Our target was an ABC transporter from Burkholderia, or possibly one domain of it, with this sequence: MPLAEHIDEVLGEREGHRAPRERFELELEDHLDPRSADQALRGVIDWGRYAGLLDYDDHTRTFGR

The starting binder was this nanobody, numbered straight along the chain: QVQLVESGGGSVQAGGSLRLSCAASGSISDYDVLAWFRQAPGKGREGVAVIIYRIIYRDAVKGRFTISQDNAKNTLYLQMNSLKPEDTAMYYCAAQRLEDYLDGGSRIEETVYWGQGTQVTVSS

Computed backbone of the complex, before any changes:
């Protein structure tokens, strides 16, 4: 599942380089049960922040760069 | 309980290439996250490339660095081309099982395995 690369590609396409979490949750839930999709997104958010490669705003629930 | 040992660092002129290796004592296919980080003198440790479902690169290295893994050899690689003085740093490999982090309720770094690092020095 190319989630992290997909998020990066979507951010590159949008003005302001931000996208809401729900967009990616809906895409994942087409292929995974809701718990597995949530865990995958949690991992990507936390590792993206930890590595300094992606940003995520908990208040607005949006990815950014 | 995996041990990670980096190698392949060294001194090189700007424009040169190096290939770093990170040999694991166990199966790297058991890890959901594999990564290279780097730390320059006086700076914080920063991510260079992370494999988590897909590959994410730091913008400064895109197109120049390639992360890859060989599960049969239990080795993670970082191919570094077109090296620049600003790439000078100690390079560390890292691995994590997401279940250990997500189920443990701890900070992310508490379930990460790290190597001891390999020095890369790029002179102009």
């Amino acid at each position: 599942m190319p989630l992290a690369e997909h998020i990066d590609e979507v951010l590159g396409e949008r003005e302001g380089h931000r996208a809401p979490r729900e967009r990616f949750e809906l895409e994942l839930e087409d292929h995974l049960d809701p718990r597995s999709a949530d865990q995958a997104l949690r991992g990507v958010i936390d590792w993206g922040r930890y590595a300094g490669l992606l940003d995520y705003d908990d208040h607005t629930r949006t990815f950014g760069r | 309980q995996v041990q990670l040992v980096e190698s392949g660092g060294g001194s090189v002129q700007a424009g040169g290439s190096l290939r770093l290796s990170c040999a694991a004592s166990g199966s790297i296919s058991d890890y959901d996250v594999l990564a290279w980080f780097r730390q320059a003198p006086g700076k914080g440790r920063e991510g260079v490339a992370v494999i988590i479902y897909r590959i994410i690169y730091r913008d400064a290295v895109k197109g120049r660095f390639t992360i890859s893994q060989d599960n049969a050899k239990n080795t993670l690689y970082l191919q570094m081309n077109s090296l620049k003085p600003e790439d000078t740093a100690m390079y560390y490999c890292a691995a994590q099982r997401l279940e250990d982090y997500l189920d443990g309720g701890s900070r992310i770094e508490e379930t990460v395995y790290w190597g001891q690092g390999t020095q890369v020095t790029v002179s102009s």

Everything I say about structures and binding came from computation, and none of it from a measurement.

The first variant carried the swap V33I in the binder's CDR1, where valine rested against the target's W47. With V33I, the binder's predicted hold on the target loosened, and no reliable pose emerged. The space beside that tryptophan may have been too tight for even one more carbon. The starting design remained the parent sequence, by which I mean the best design so far.

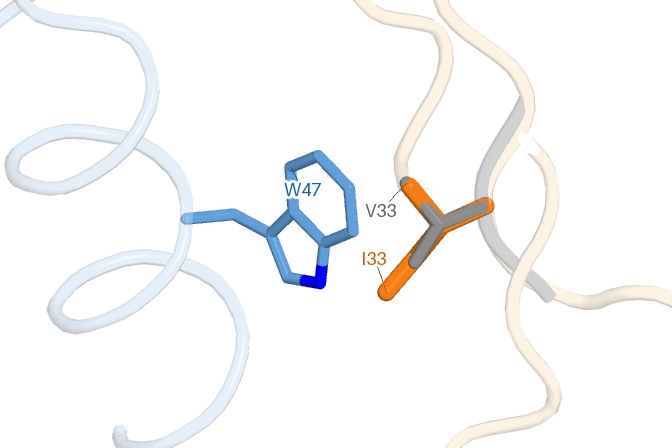
Here is V33I beside target W47, with the old side chain gray, the new one orange and the target blue, as in every close-up. These views use one predicted model apiece and draw its polar contacts as dashes; the description keeps to bonds found in a majority of the models.

V33Y replaced the same valine, on target W47, with an aromatic ring. This was likely a poorer binder than the parent sequence. Its placement was also uncertain, but with two larger residues disfavored, crowding seemed a reasonable explanation. Valine stayed.

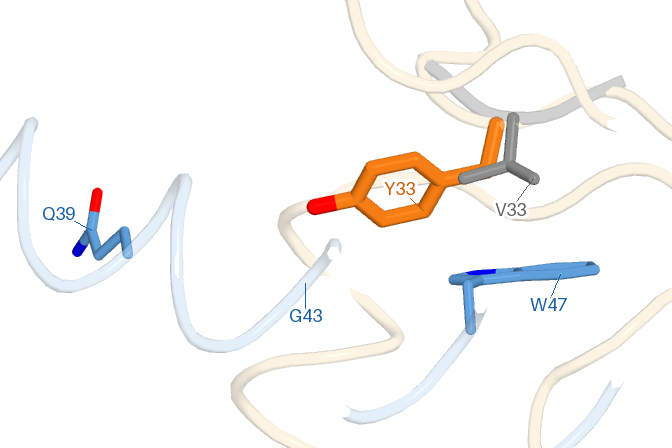
V33Y is shown with target Q39, G43 and W47.

Over in CDR2, Y53V removed a tyrosine that leaned on the target's A40. The computed effect on binding, judged against the parent sequence, was a reduction. There was no trustworthy pose to inspect, though a short, branched valine might not have reached the surface that the ring covered.

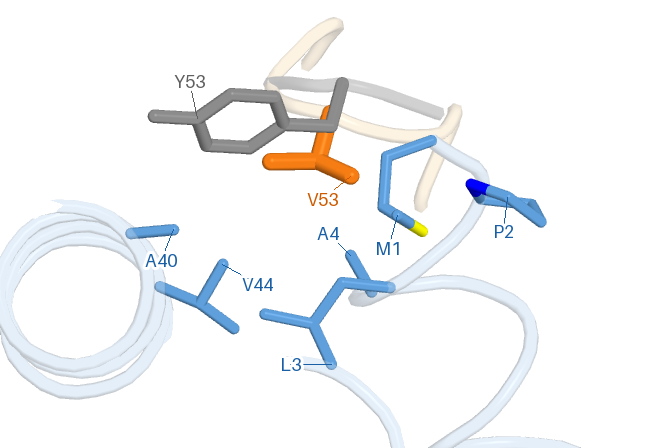
Y53V is laid onto the earlier design's pose, near target M1 to A4, A40 and V44.

Next came two swaps together, I56L/L102F. The binder's I56, in CDR2, touched target A4 and L53, and its L102, in CDR3, lay against target Q39 and R42. The modeled complex suggested that the pair tightened binding, and this became the parent sequence. The new L56 kept only target L53, F102 kept both of the leucine's partners, and binder L98 lost touch with target G43. Those contacts did not explain the gain or tell us which swap earned it.

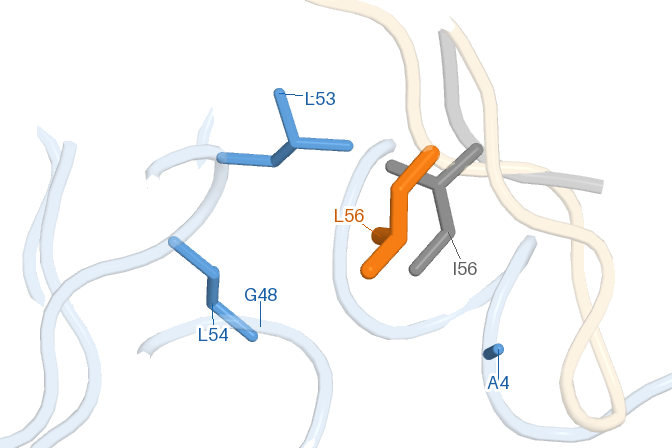
I56L is shown among target A4, G48, L53 and L54.

R58K changed a CDR2 arginine that hydrogen-bonded to the backbone of target A51 and lay along target L53. In terms of predicted binding, it was neither a gain nor a loss. Lysine only grazed L53 and made no such bond, so the bond was apparently dispensable, at least with a flexible, positive side chain in place. The parent sequence kept arginine.

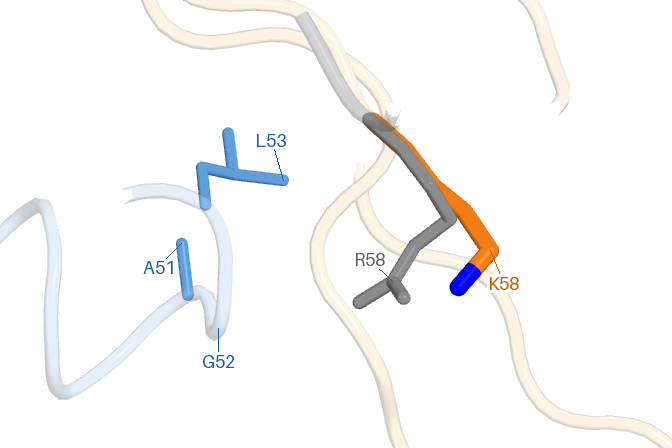
R58K appears beside target A51, G52 and L53.

Y53E put an acid in place of the binder's tyrosine, which now touched target A40 and V44. With Y53E, the modeled grip on the target weakened. Glutamate found a hydrogen bond to the backbone of target L3, and binder L98 regained target G43, but the ring's packing was gone. One polar contact was probably poor compensation for bringing a charge to a nonpolar patch.

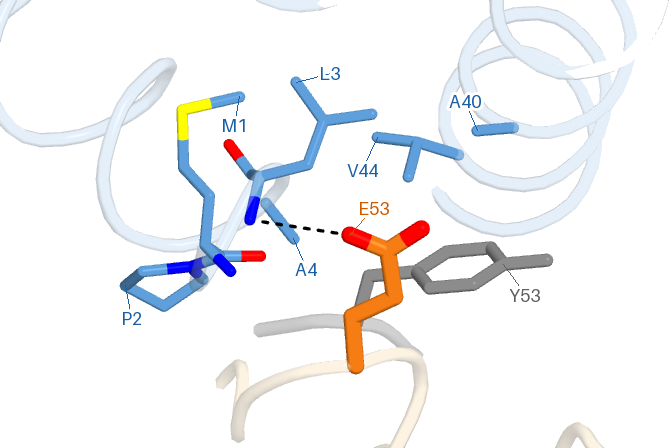
Y53E is shown with target M1 to A4, A40 and V44.

Q96Y/F102N altered two CDR3 residues. The glutamine both touched and hydrogen-bonded to target W47, while the phenylalanine covered target Q39 and R42. This variant was likely a far poorer binder than the parent sequence, and it could not be placed with any confidence. Tyrosine may have crowded the tryptophan, asparagine may have given up useful packing, or both.

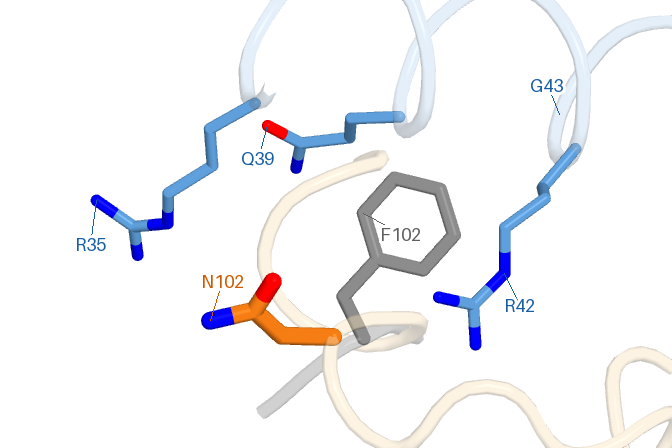
F102N is shown with target R35, Q39, R42 and G43.

Y57F/F102L took the hydroxyl off a CDR2 tyrosine that just brushed target L53, and restored leucine where F102 met target Q39 and R42. The predicted effect on binding was neutral, so neither swap was kept. Both positions held their contacts, while binder V50 picked up target W47 and binder L98 picked up target G43. This hinted that I56L had mattered more than L102F earlier, although Y57F clouded the comparison.

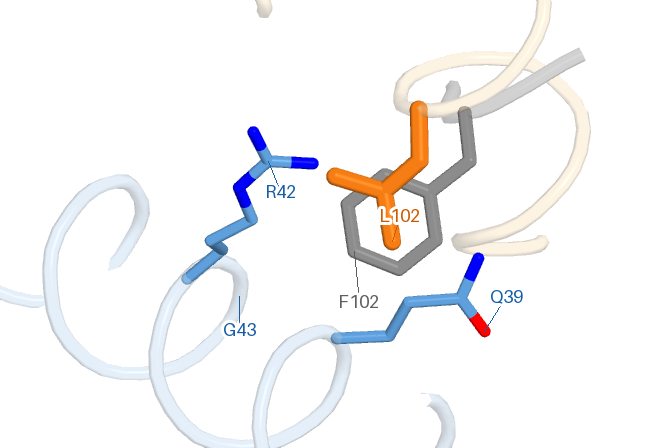
F102L appears against target Q39, R42 and G43.

E109G removed a CDR3 side chain that rested on the target's Y50. The modeled complex suggested no real change in binding, and glutamate stayed. Glycine hardly reached Y50, while binder V50 gained contact with target W47. Perhaps little was lost because the binder's F37, I108 and W114 also lay against that tyrosine.

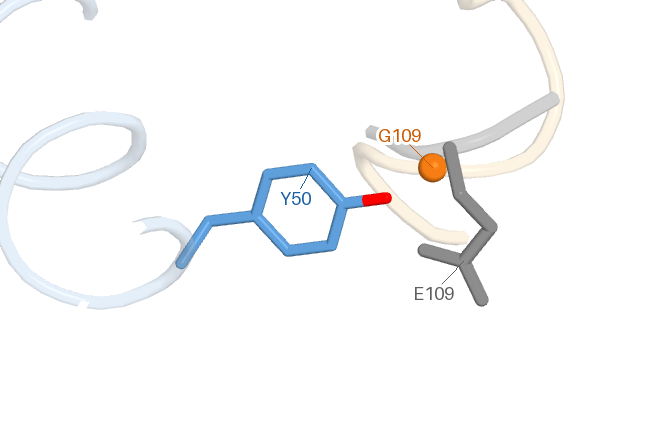
E109G is shown next to target Y50.

R58Y put a ring where the binder's arginine met the backbone of target A51 and packed against target L53. In terms of predicted binding, this was a large step backward, and it left no dependable pose. Since lysine had been tolerated, the site may have needed a positive charge, a slender and flexible chain, or both.

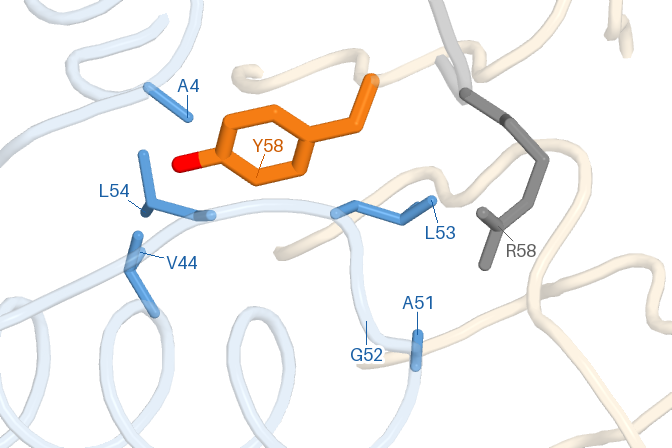
R58Y is laid onto the earlier design's pose, near target A4, V44 and A51 to L54.

Y53L/L56H changed two CDR2 residues, the tyrosine on target A40 and V44 and the leucine on target L53. With these swaps, the binder's computed hold loosened, and its position on the target became uncertain. Losing the ring at binder position 53 or setting a polar histidine against a leucine could each have been responsible.

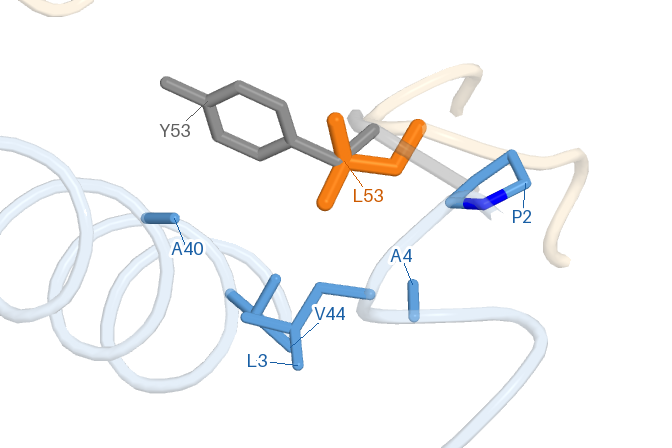
Y53L is shown with target P2, L3, A4, A40 and V44.

Y57K introduced a positive charge where the binder's tyrosine skimmed target L53. It was likely a poorer binder than the parent sequence. Lysine made only glancing contact with target A4 and E5, and its neighbors rearranged. Binder R58 gained a salt bridge to target D8 and a hydrogen bond to the backbone of target L53, and binder L98 regained target G43. But the binder's I52, R54 and L56 lost their packing against target G43, E5 and L53, respectively, which may have outweighed those gains.

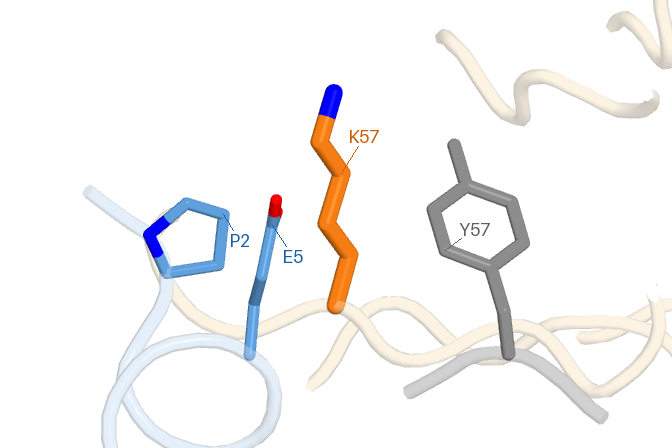
Y57K is shown near target P2 and E5, with the old binder laid onto the new pose.

R54F exchanged a CDR2 arginine, lying against target P2 and E5, for phenylalanine. The computed effect on binding was a large improvement, and this variant became the parent sequence. The ring settled among the target's L3, I7, F24, L28 and V44, a cluster of nonpolar side chains. Alongside it, binder Y53 reached target L28, and backbone hydrogen bonds formed from binder Y53 to target L3 and from binder I55 to target E5. My reading is that the ring buried hydrophobic surface the arginine had left unused, and helped the target's N-terminal stretch pair with the CDR2 backbone.

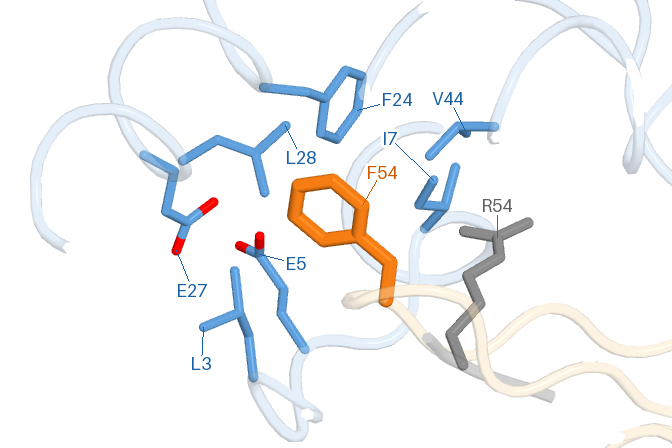
R54F is shown among target L3, E5, I7, F24, E27, L28 and V44.

I52L/Y53F changed the two binder residues just before that ring. I52 sat on target G43, V44 and W47, while Y53 touched target M1, L28 and A40 and made the backbone bond to target L3. The modeled complex suggested that the pair greatly loosened binding. L52 kept the same partners, but F53 retained only A40, and binder F54 lost target L3. A change in shape may have nudged the loop out of its fit, though this variant alone could not say which swap did it.

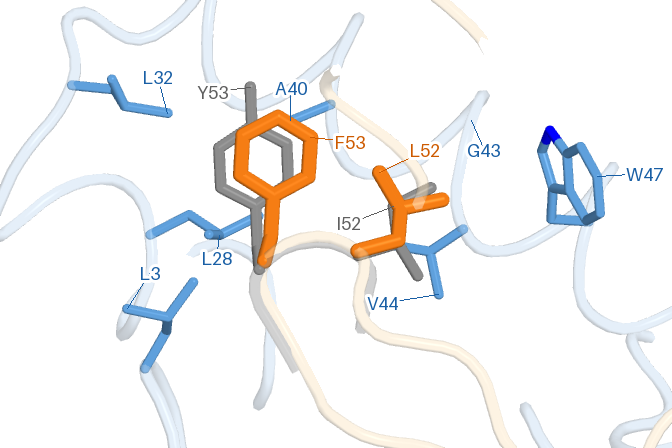
I52L/Y53F appears with target L3, L28, L32, A40, G43, V44 and W47.

Y53F then came alone, removing just the hydroxyl from the binder residue that met target M1, L3, L28 and A40. In terms of expected binding, it was level with the parent sequence, which kept its tyrosine. Phenylalanine held on to L28 and A40, without the M1 contact or the backbone bond, so the ring seemed to matter more than the hydroxyl. That pointed to I52L, alone or in combination, as the source of the previous loss. Leucine and isoleucine are the same size but branch differently, which can matter against the face of a helix.

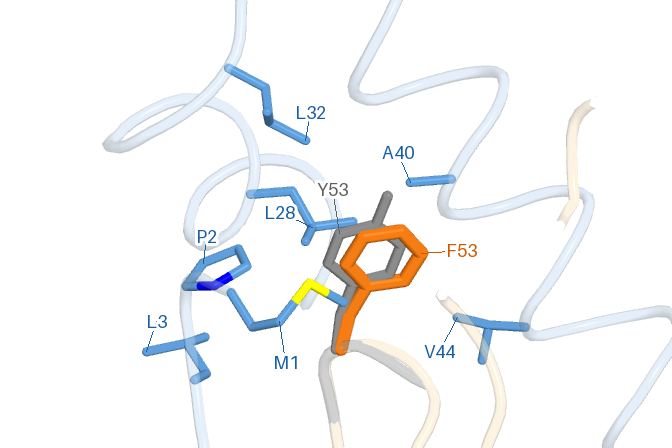
Y53F is shown with target M1 to L3, L28, L32, A40 and V44.

Y57E replaced a CDR2 tyrosine that by now rested on the target's H6. With Y57E, the binder's predicted hold tightened, and the swap joined the parent sequence. Glutamate gave up H6 and made a backbone hydrogen bond to target D8, although this also brought two negative charges close together. The bond may have extended the pairing along the target's N-terminal stretch enough to offset the repulsion, but the contacts did not explain why glutamate in particular helped.

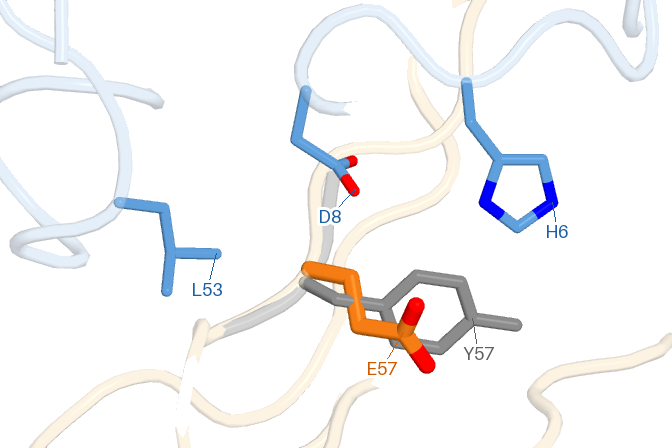
Y57E appears with target H6, D8 and L53.

F54V shrank the binder side chain that sat among target L3, I7, F24, L28 and V44. The result was likely a weaker binder than the parent sequence. Valine reached only I7 and F24. Binder V50 gained target W47, and binder E57 no longer sat close to the charge of target D8, but apparently neither made up for a partly empty pocket.

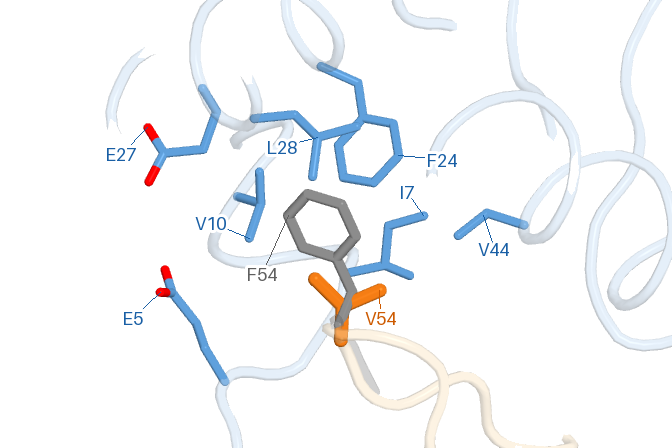
F54V is shown among target E5, I7, V10, F24, E27, L28 and V44.

E109D shortened the CDR3 acid that lay against target Y50. The computed effect on binding was neutral, and the parent sequence stood. Aspartate still touched Y50, while binder F54 lost contact with target V44 at no evident cost. As with glycine, this position seemed to ask little of its side chain.

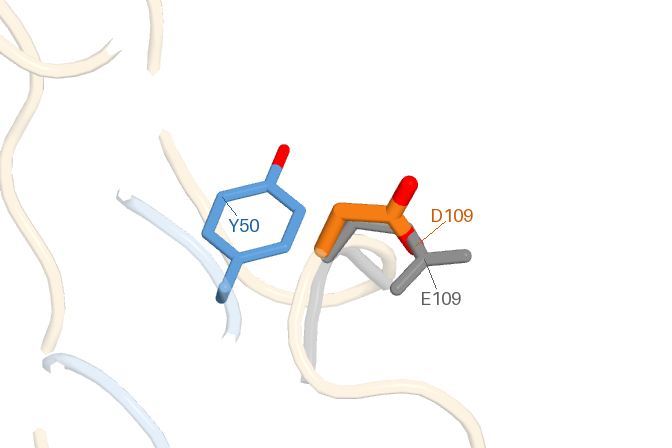
E109D is shown beside target Y50.

The best design overall therefore carried R54F/I56L/Y57E/L102F. It had a confidently modeled interface and was predicted to bind far better than the starting nanobody.

Here is its sequence: QVQLVESGGGSVQAGGSLRLSCAASGSISDYDVLAWFRQAPGKGREGVAVIIYFILERDAVKGRFTISQDNAKNTLYLQMNSLKPEDTAMYYCAAQRLEDYFDGGSRIEETVYWGQGTQVTVSS

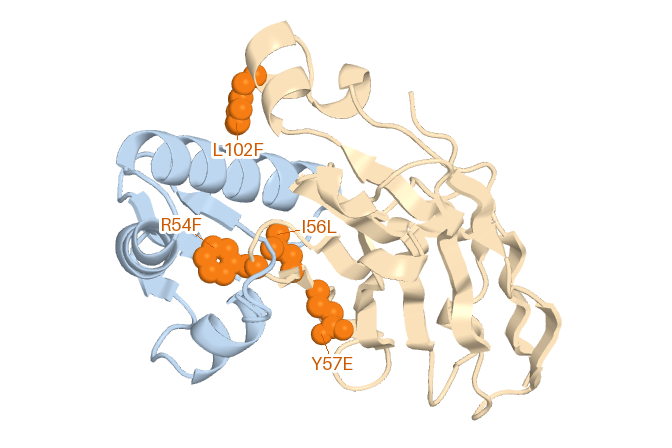
The whole final complex is shown with the target pale blue, the binder pale orange and the side chains that differ from the start as orange spheres.

So what did this target want from a binder? Above all, the predictions favored a large hydrophobic ring at binder position 54, filling the pocket between target L3, I7, F24, L28 and V44. Around it in CDR2, they favored isoleucine at 52, an aromatic ring at 53, glutamate at 57 and a flexible, positive residue at 58, with the loop's backbone paired along the target's N-terminal stretch. Leucine at 56 and phenylalanine at 102 were favored as a pair, with less evidence that the phenylalanine was needed.

The rest of the modeled interface centered on the target's W47 and Y50, enclosed by the binder's V33, F37, Q96, I108, V112 and W114. Salt bridges joined binder D59 to target R65 and binder K62 to target D8. Most of those binder residues were never varied, while nearby position 109 accepted both glycine and aspartate.

Within the binder, the predictions argued against enlarging V33, removing the ring at 53 or 54, placing lysine at 57 or tyrosine at 58, and making the paired swaps I52L/Y53F, Y53L/L56H or Q96Y/F102N. They favored nonpolar side chains of a fitting size and shape, and an added hydrogen bond or salt bridge did not reliably repay lost packing.